The target was a DUF3173 domain-containing protein from Lactobacillales.

Target sequence: MQSSVVTKEELIRMGFRPNQAKTILHEARQIMVKNGKKYWANPRLQVAPRAIIEDVILGIPLDKGDNDDCN

Starting minibinder: NEPASEEEIRELRRTVRRFRRAIRRGDIRRLRRIQRELAKKNPKAGRVMEDSIRRAKKIRSKRKLRSLANPFHYEMRRIIKKMKQQ

The predicted pose of the binder on its target:
Amino acid sequence: MQSSVVTKEELIRMGFRPNQAKTILHEARQIMVKNGKKYWANPRLQVAPRAIIEDVILGIPLDKGDNDDCN
Amino acid sequence: NEPASEEEIRELRRTVRRFRRAIRRGDIRRLRRIQRELAKKNPKAGRVMEDSIRRAKKIRSKRKLRSLANPFHYEMRRIIKKMKQQ
Repeated sequence: MQSSVVTKEELIRMGFRPNQAKTILHEARQIMVKNGKKYWANPRLQVAPRAIIEDVILGIPLDKGDNDDCN
Repeated sequence: NEPASEEEIRELRRTVRRFRRAIRRGDIRRLRRIQRELAKKNPKAGRVMEDSIRRAKKIRSKRKLRSLANPFHYEMRRIIKKMKQQ
């Protein structure tokens, strides 16, 4: 089970550099604002929606790196 | 100032998929071959691949190598978006 939101630390654990993680979160929040979800305009937010990161920003699911594909 | 053709973009996307797969496998020889060929055609994409290879060579776990696919894909997607703008 995974959260519907993503933190900066989670992105860093997934291989992103800190500045990339910050940029990705900002981009995802701005997409929500552009779509009319004004809650995400709050500058104090430090998370962003997982679905937006995966579906819009990356175009693929996040690769956690610690998943075992060889079950 | 001239946007890339659809064929150039499709070729780059195919190359990105091959490179990303090689990251996930830890196949350093394939990464170098792809990077050398691409750098001749697209120096910016070649630099992203070079950085990914440098990072991959420092990682000893294939599980940790798989996570490099994320930042690689993100940077390549940004390059492709810029190539399509105009």

All structures and binding outcomes described here were computed predictions, not measurements.

The first candidate carried S67I in the binder's fourth helix, where Ser67 rested against target Met14. Next to the starting design, it was predicted to bind better. Ile67 kept that contact and also reached target Lys64, and its larger nonpolar side chain probably covered the methionine more effectively. This candidate became the template for further mutations.

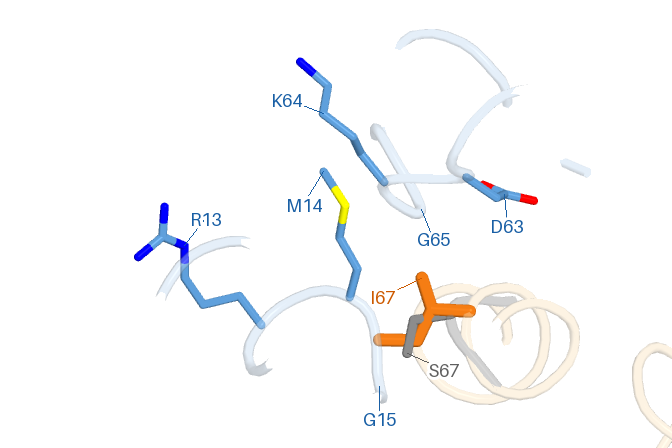
S67I near target Met14 and Lys64, with the old side chain in gray, the new one in orange and target residues in blue. Only one of the repeated predictions is pictured each time, with dashes for its possible hydrogen bonds; only those that persist from model to model count as bonds in the text.

In the third helix, R55M replaced an arginine that hydrogen-bonded to the backbone of target Gly15 but lay near the like-charged target Arg17. Under this mutation, the modelled interface became weaker. Met55 only grazed Arg17, and binder Asp51 lost its salt bridge to that residue. The lost polar contacts apparently outweighed any relief of repulsion.

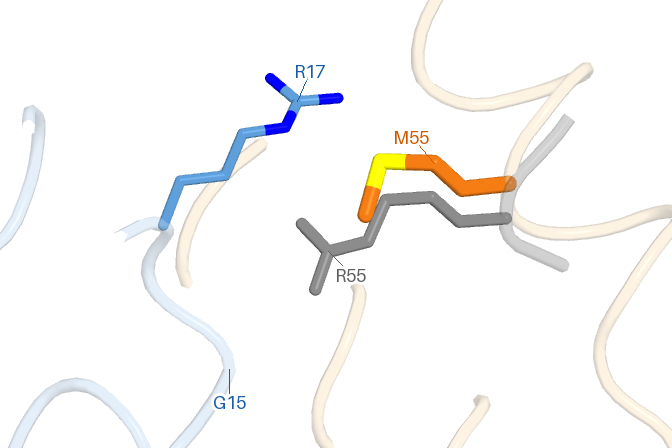
R55M beside target Gly15 and Arg17.

P71M altered a fourth-helix proline that lay against target Gly15 and Phe16. Its predicted effect was to weaken the interaction greatly. The binder could not be placed reliably, so the new contacts were unknown, but a compact ring may have fitted this surface more closely than a long, flexible chain.

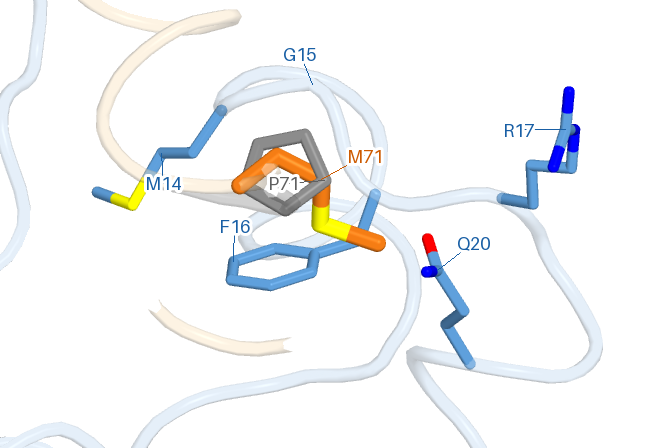
P71M overlaid on the template's pose, near target Gly15 and Phe16.

R55Y put an aromatic ring in place of the arginine that bonded to the target's Gly15 backbone. The candidate's computed affinity decreased sharply, and no dependable pose emerged. Like methionine, tyrosine presumably could not reproduce arginine's hydrogen bond, and its rigid ring may also have been harder to accommodate.

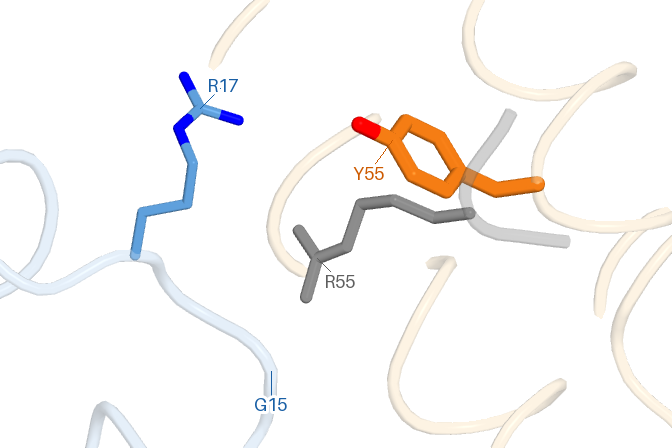
R55Y with target Gly15 and Arg17.

N70S shortened a fourth-helix asparagine that hydrogen-bonded to the target backbone at Met14 and Asp63 and touched target Phe16. The binder bearing it was expected to hold the target far less well than the template. Its placement was uncertain, but serine was plausibly too short to link the two stretches of backbone.

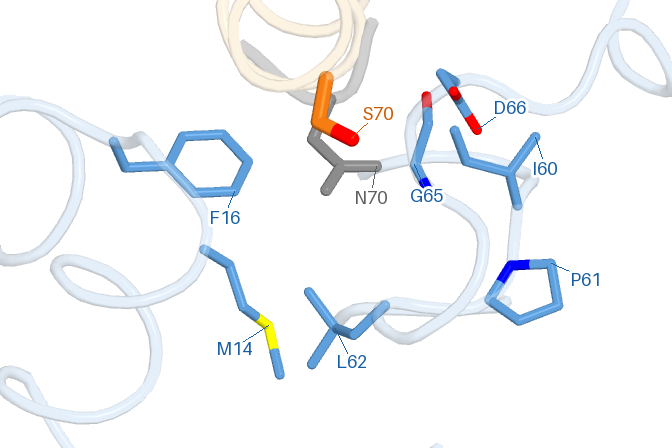
N70S among target Met14, Phe16 and Leu62.

Y74S removed a fourth-helix ring that nestled among target Phe16, Ile24, Ile57 and Leu58, with its hydroxyl bonded to target Glu27. Compared with the template, this candidate was predicted to bind far worse. No trustworthy arrangement of the complex resulted, although serine would probably have left this hydrophobic patch uncovered and Glu27 out of reach.

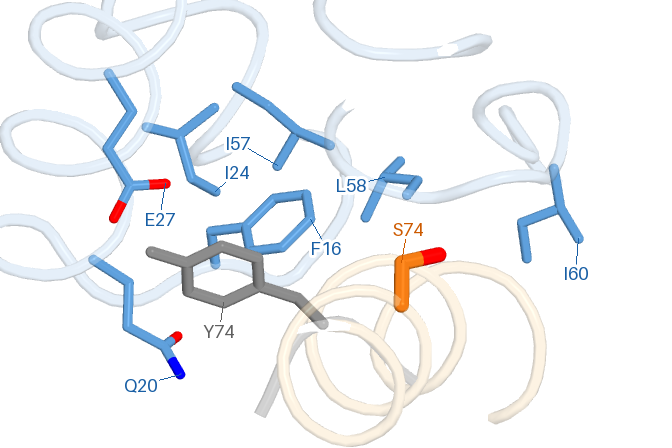
Y74S overlaid on the template's pose, with target Phe16, Ile24, Glu27, Ile57 and Leu58.

One turn further along, R77N replaced an arginine that leaned on target Leu58 and hydrogen-bonded to the target backbone at Val56 and Leu58. With this mutation, the predicted interface became stronger. Asn77 bonded to the backbone of target Ile57, and binder Lys81 to that of Val56. Meanwhile, binder His73 lost contact with Leu58, and binder Tyr74 lost its bond to target Glu27. A short amide may have engaged the backbone at less cost in flexibility than arginine did. R77N joined S67I in the template.

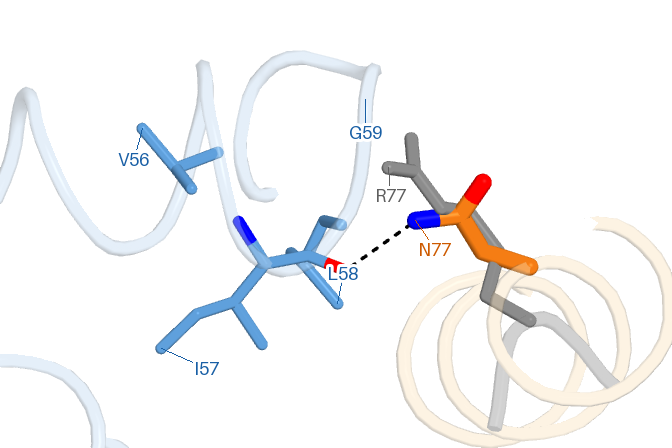
R77N alongside target Val56, Ile57 and Leu58.

P71N substituted a polar amide for the proline that met target Gly15 and Phe16. The mutation severely weakened the computed interaction. No reliable pose was available to explain this, but the result was consistent with a need for proline's particular shape or backbone constraint, which neither asparagine nor methionine offered.

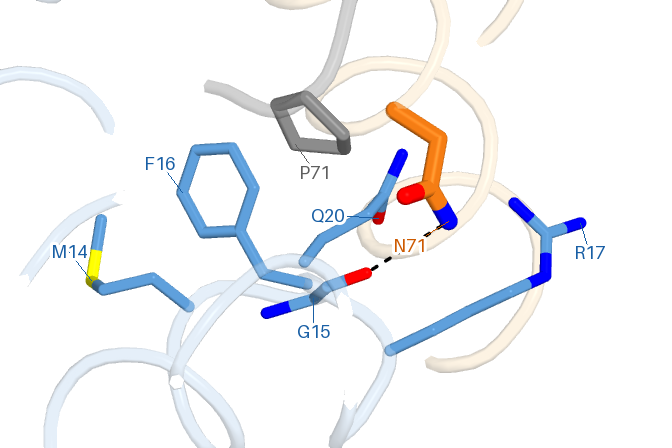
P71N near target Gly15, Phe16 and Arg17.

H73Q changed a fourth-helix histidine that touched target Ile60. The candidate's predicted affinity increased substantially. Gln73 still lay against Ile60, while binder Tyr74 regained its hydrogen bond to target Glu27 and binder Lys81 lost its bond to target Val56. The flexible glutamine perhaps let the neighbouring tyrosine settle better, although the contacts did not fully explain so large a gain. H73Q was carried forward.

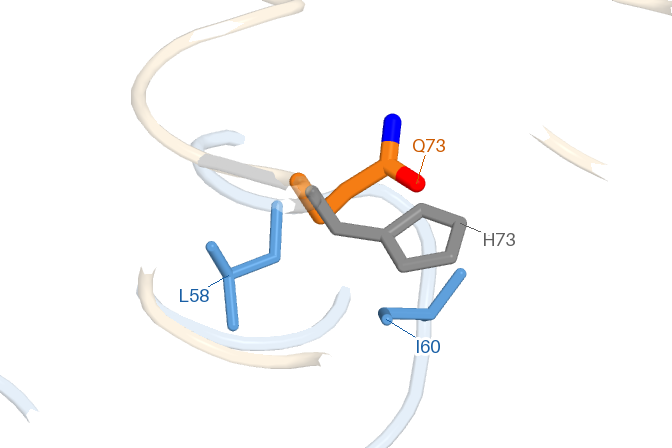
H73Q beside target Leu58 and Ile60.

Earlier in the same helix, R63L replaced an arginine resting against target Asp66. The binder bearing it was predicted to hold the target about as well as the template. Leu63 kept the contact, suggesting that a positive charge contributed little here, and the mutation was not adopted.

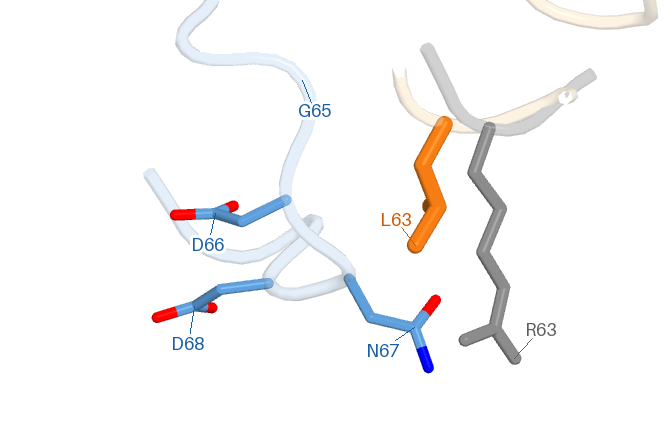
R63L near target Gly65, Asp66 and Asp68.

N70V exchanged the asparagine that bridged the target backbone at Met14 and Asp63 and, in this template, touched target Phe16 and Leu62. Relative to the template, the candidate bound far worse in the prediction. Val70 met target Met14, Phe16, Leu58 and Leu62 but made neither hydrogen bond. Binder Arg66 also lost its salt bridge to Asp63, and binder Arg63 its contact with target Asp66. Nonpolar packing apparently could not replace the amide's hold on the target's loop.

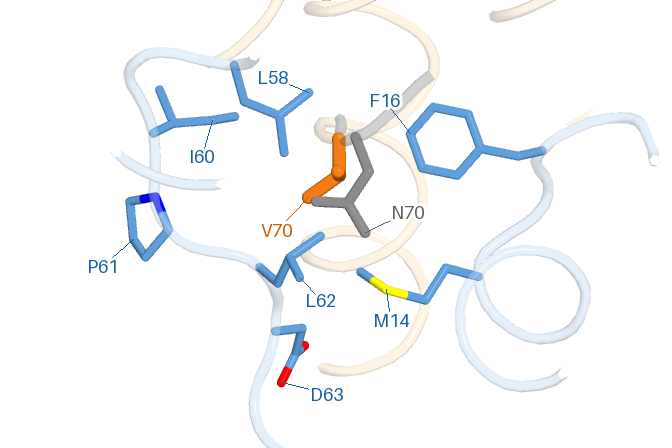
N70V among target Met14, Phe16, Leu58 and Leu62.

N70G removed that same backbone-bridging side chain altogether. Under this mutation, the modelled interface became much weaker. Gly70 only brushed target Phe16, Leu58 and Ile60, while binder Arg63, Ile67 and Tyr74 lost contact with target Asp66, Met14 and Phe16, respectively. The asparagine thus seemed to help seat its neighbours, and glycine may also have loosened the helix.

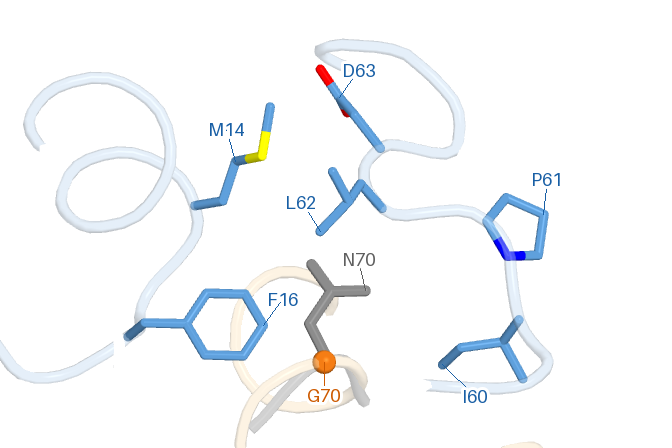
N70G with target Met14, Phe16, Ile60 and Asp63.

In the third helix, D51E lengthened the aspartate that formed a salt bridge with target Arg17. This left the predicted interaction essentially unchanged. Glu51 formed the same bridge, probably because the flexible arginine could meet an acid of either length. The template retained Asp51.

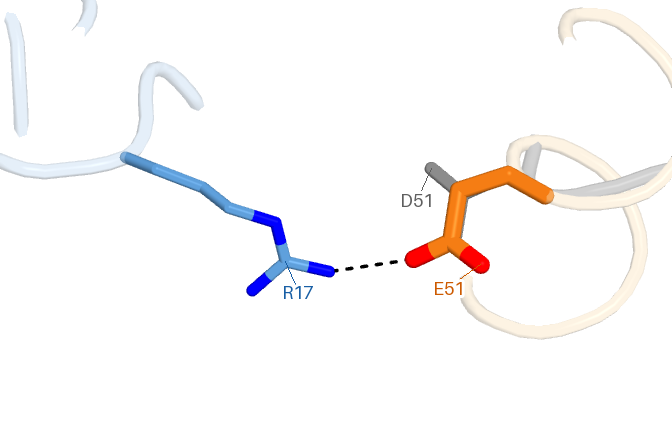
D51E beside target Arg17.

Q73I placed a branched hydrocarbon where the template's glutamine lay against target Ile60. The candidate's computed affinity decreased. Ile73 still touched Ile60, so the contacts offered no clear explanation. The site may have suited a flexible polar chain better than either isoleucine's branching or histidine's ring, and Gln73 stayed.

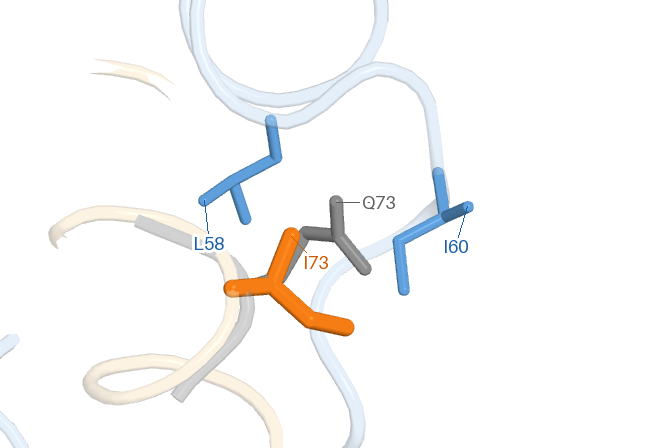
Q73I next to target Leu58 and Ile60.

R63N introduced a short, neutral side chain in place of the arginine touching target Asp66. The resulting binder was expected to adhere about as well as the template. Asn63 touched target Gly65 instead, which again suggested a tolerant position, and the template was left as it was.

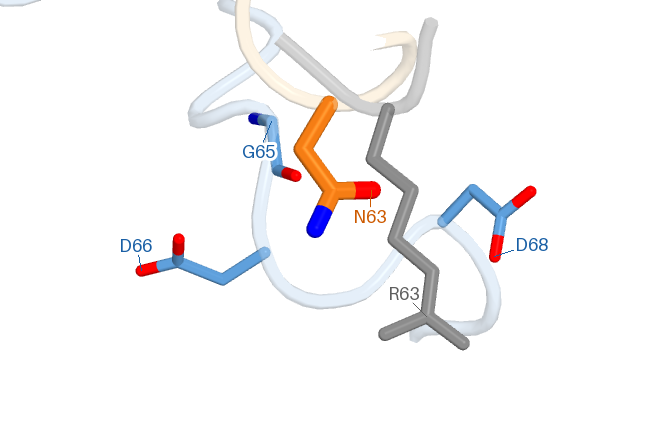
R63N near target Gly65 and Asp66.

N70R put a long, charged side chain in place of the asparagine bonded to target Met14 and Asp63. Next to the template, this candidate was predicted to bind far worse. The binder shifted, with Arg70 lying against target Phe16, Ile60 and Leu62 and bonding to the backbone of target Pro61. Binder Arg78 gained a salt bridge to target Glu27, but binder Arg66 and Arg63 lost their contacts with target Asp63 and Asp66. Arginine was probably too long to preserve the original hydrogen-bond geometry.

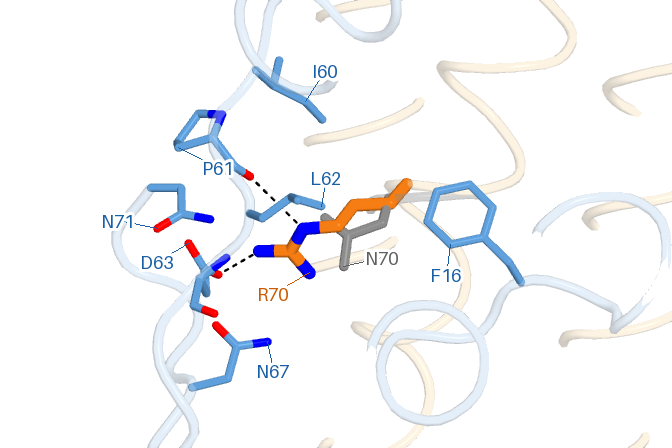
N70R among target Phe16, Ile60, Pro61 and Leu62.

The best design overall combined S67I, H73Q and R77N. Its interface was modelled with confidence, and it was predicted to bind far better than the starting design.

Final sequence: NEPASEEEIRELRRTVRRFRRAIRRGDIRRLRRIQRELAKKNPKAGRVMEDSIRRAKKIRSKRKLRILANPFQYEMNRIIKKMKQQ

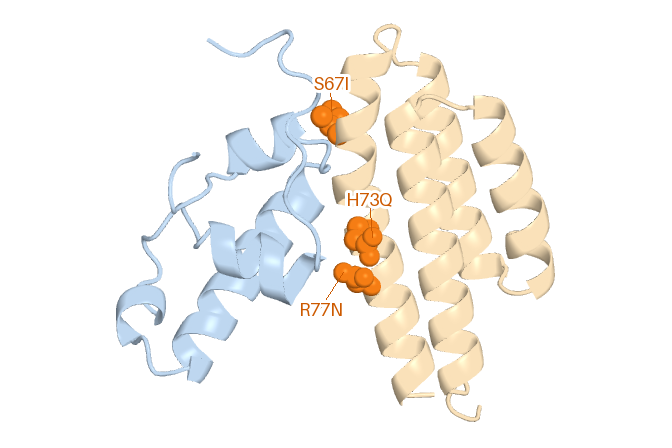
The whole final complex, with the target in pale blue, the binder in pale orange and the side chains changed by S67I, H73Q and R77N as orange spheres.

Taken together, the predictions favored an interface carried by the binder's fourth helix. Its core was Asn70 bridging the target backbone at Met14 and Asp63, Pro71 fitting against target Gly15 and Phe16, and Tyr74 covering the hydrophobic patch while reaching target Glu27. Around these, they favored a nonpolar isoleucine at position 67 against target Met14, a flexible glutamine at 73 against target Ile60, and a short amide at 77 for the target backbone at Ile57 and Leu58. In the third helix, they favored arginine at 55 for the Gly15 backbone and accepted either acid at 51 opposite target Arg17. Binder position 63 tolerated both replacements tried. The changes to avoid, on these predictions, were replacing Asn70 or Pro71, shrinking Tyr74, and trading Arg55 or Gln73 for a more hydrophobic residue.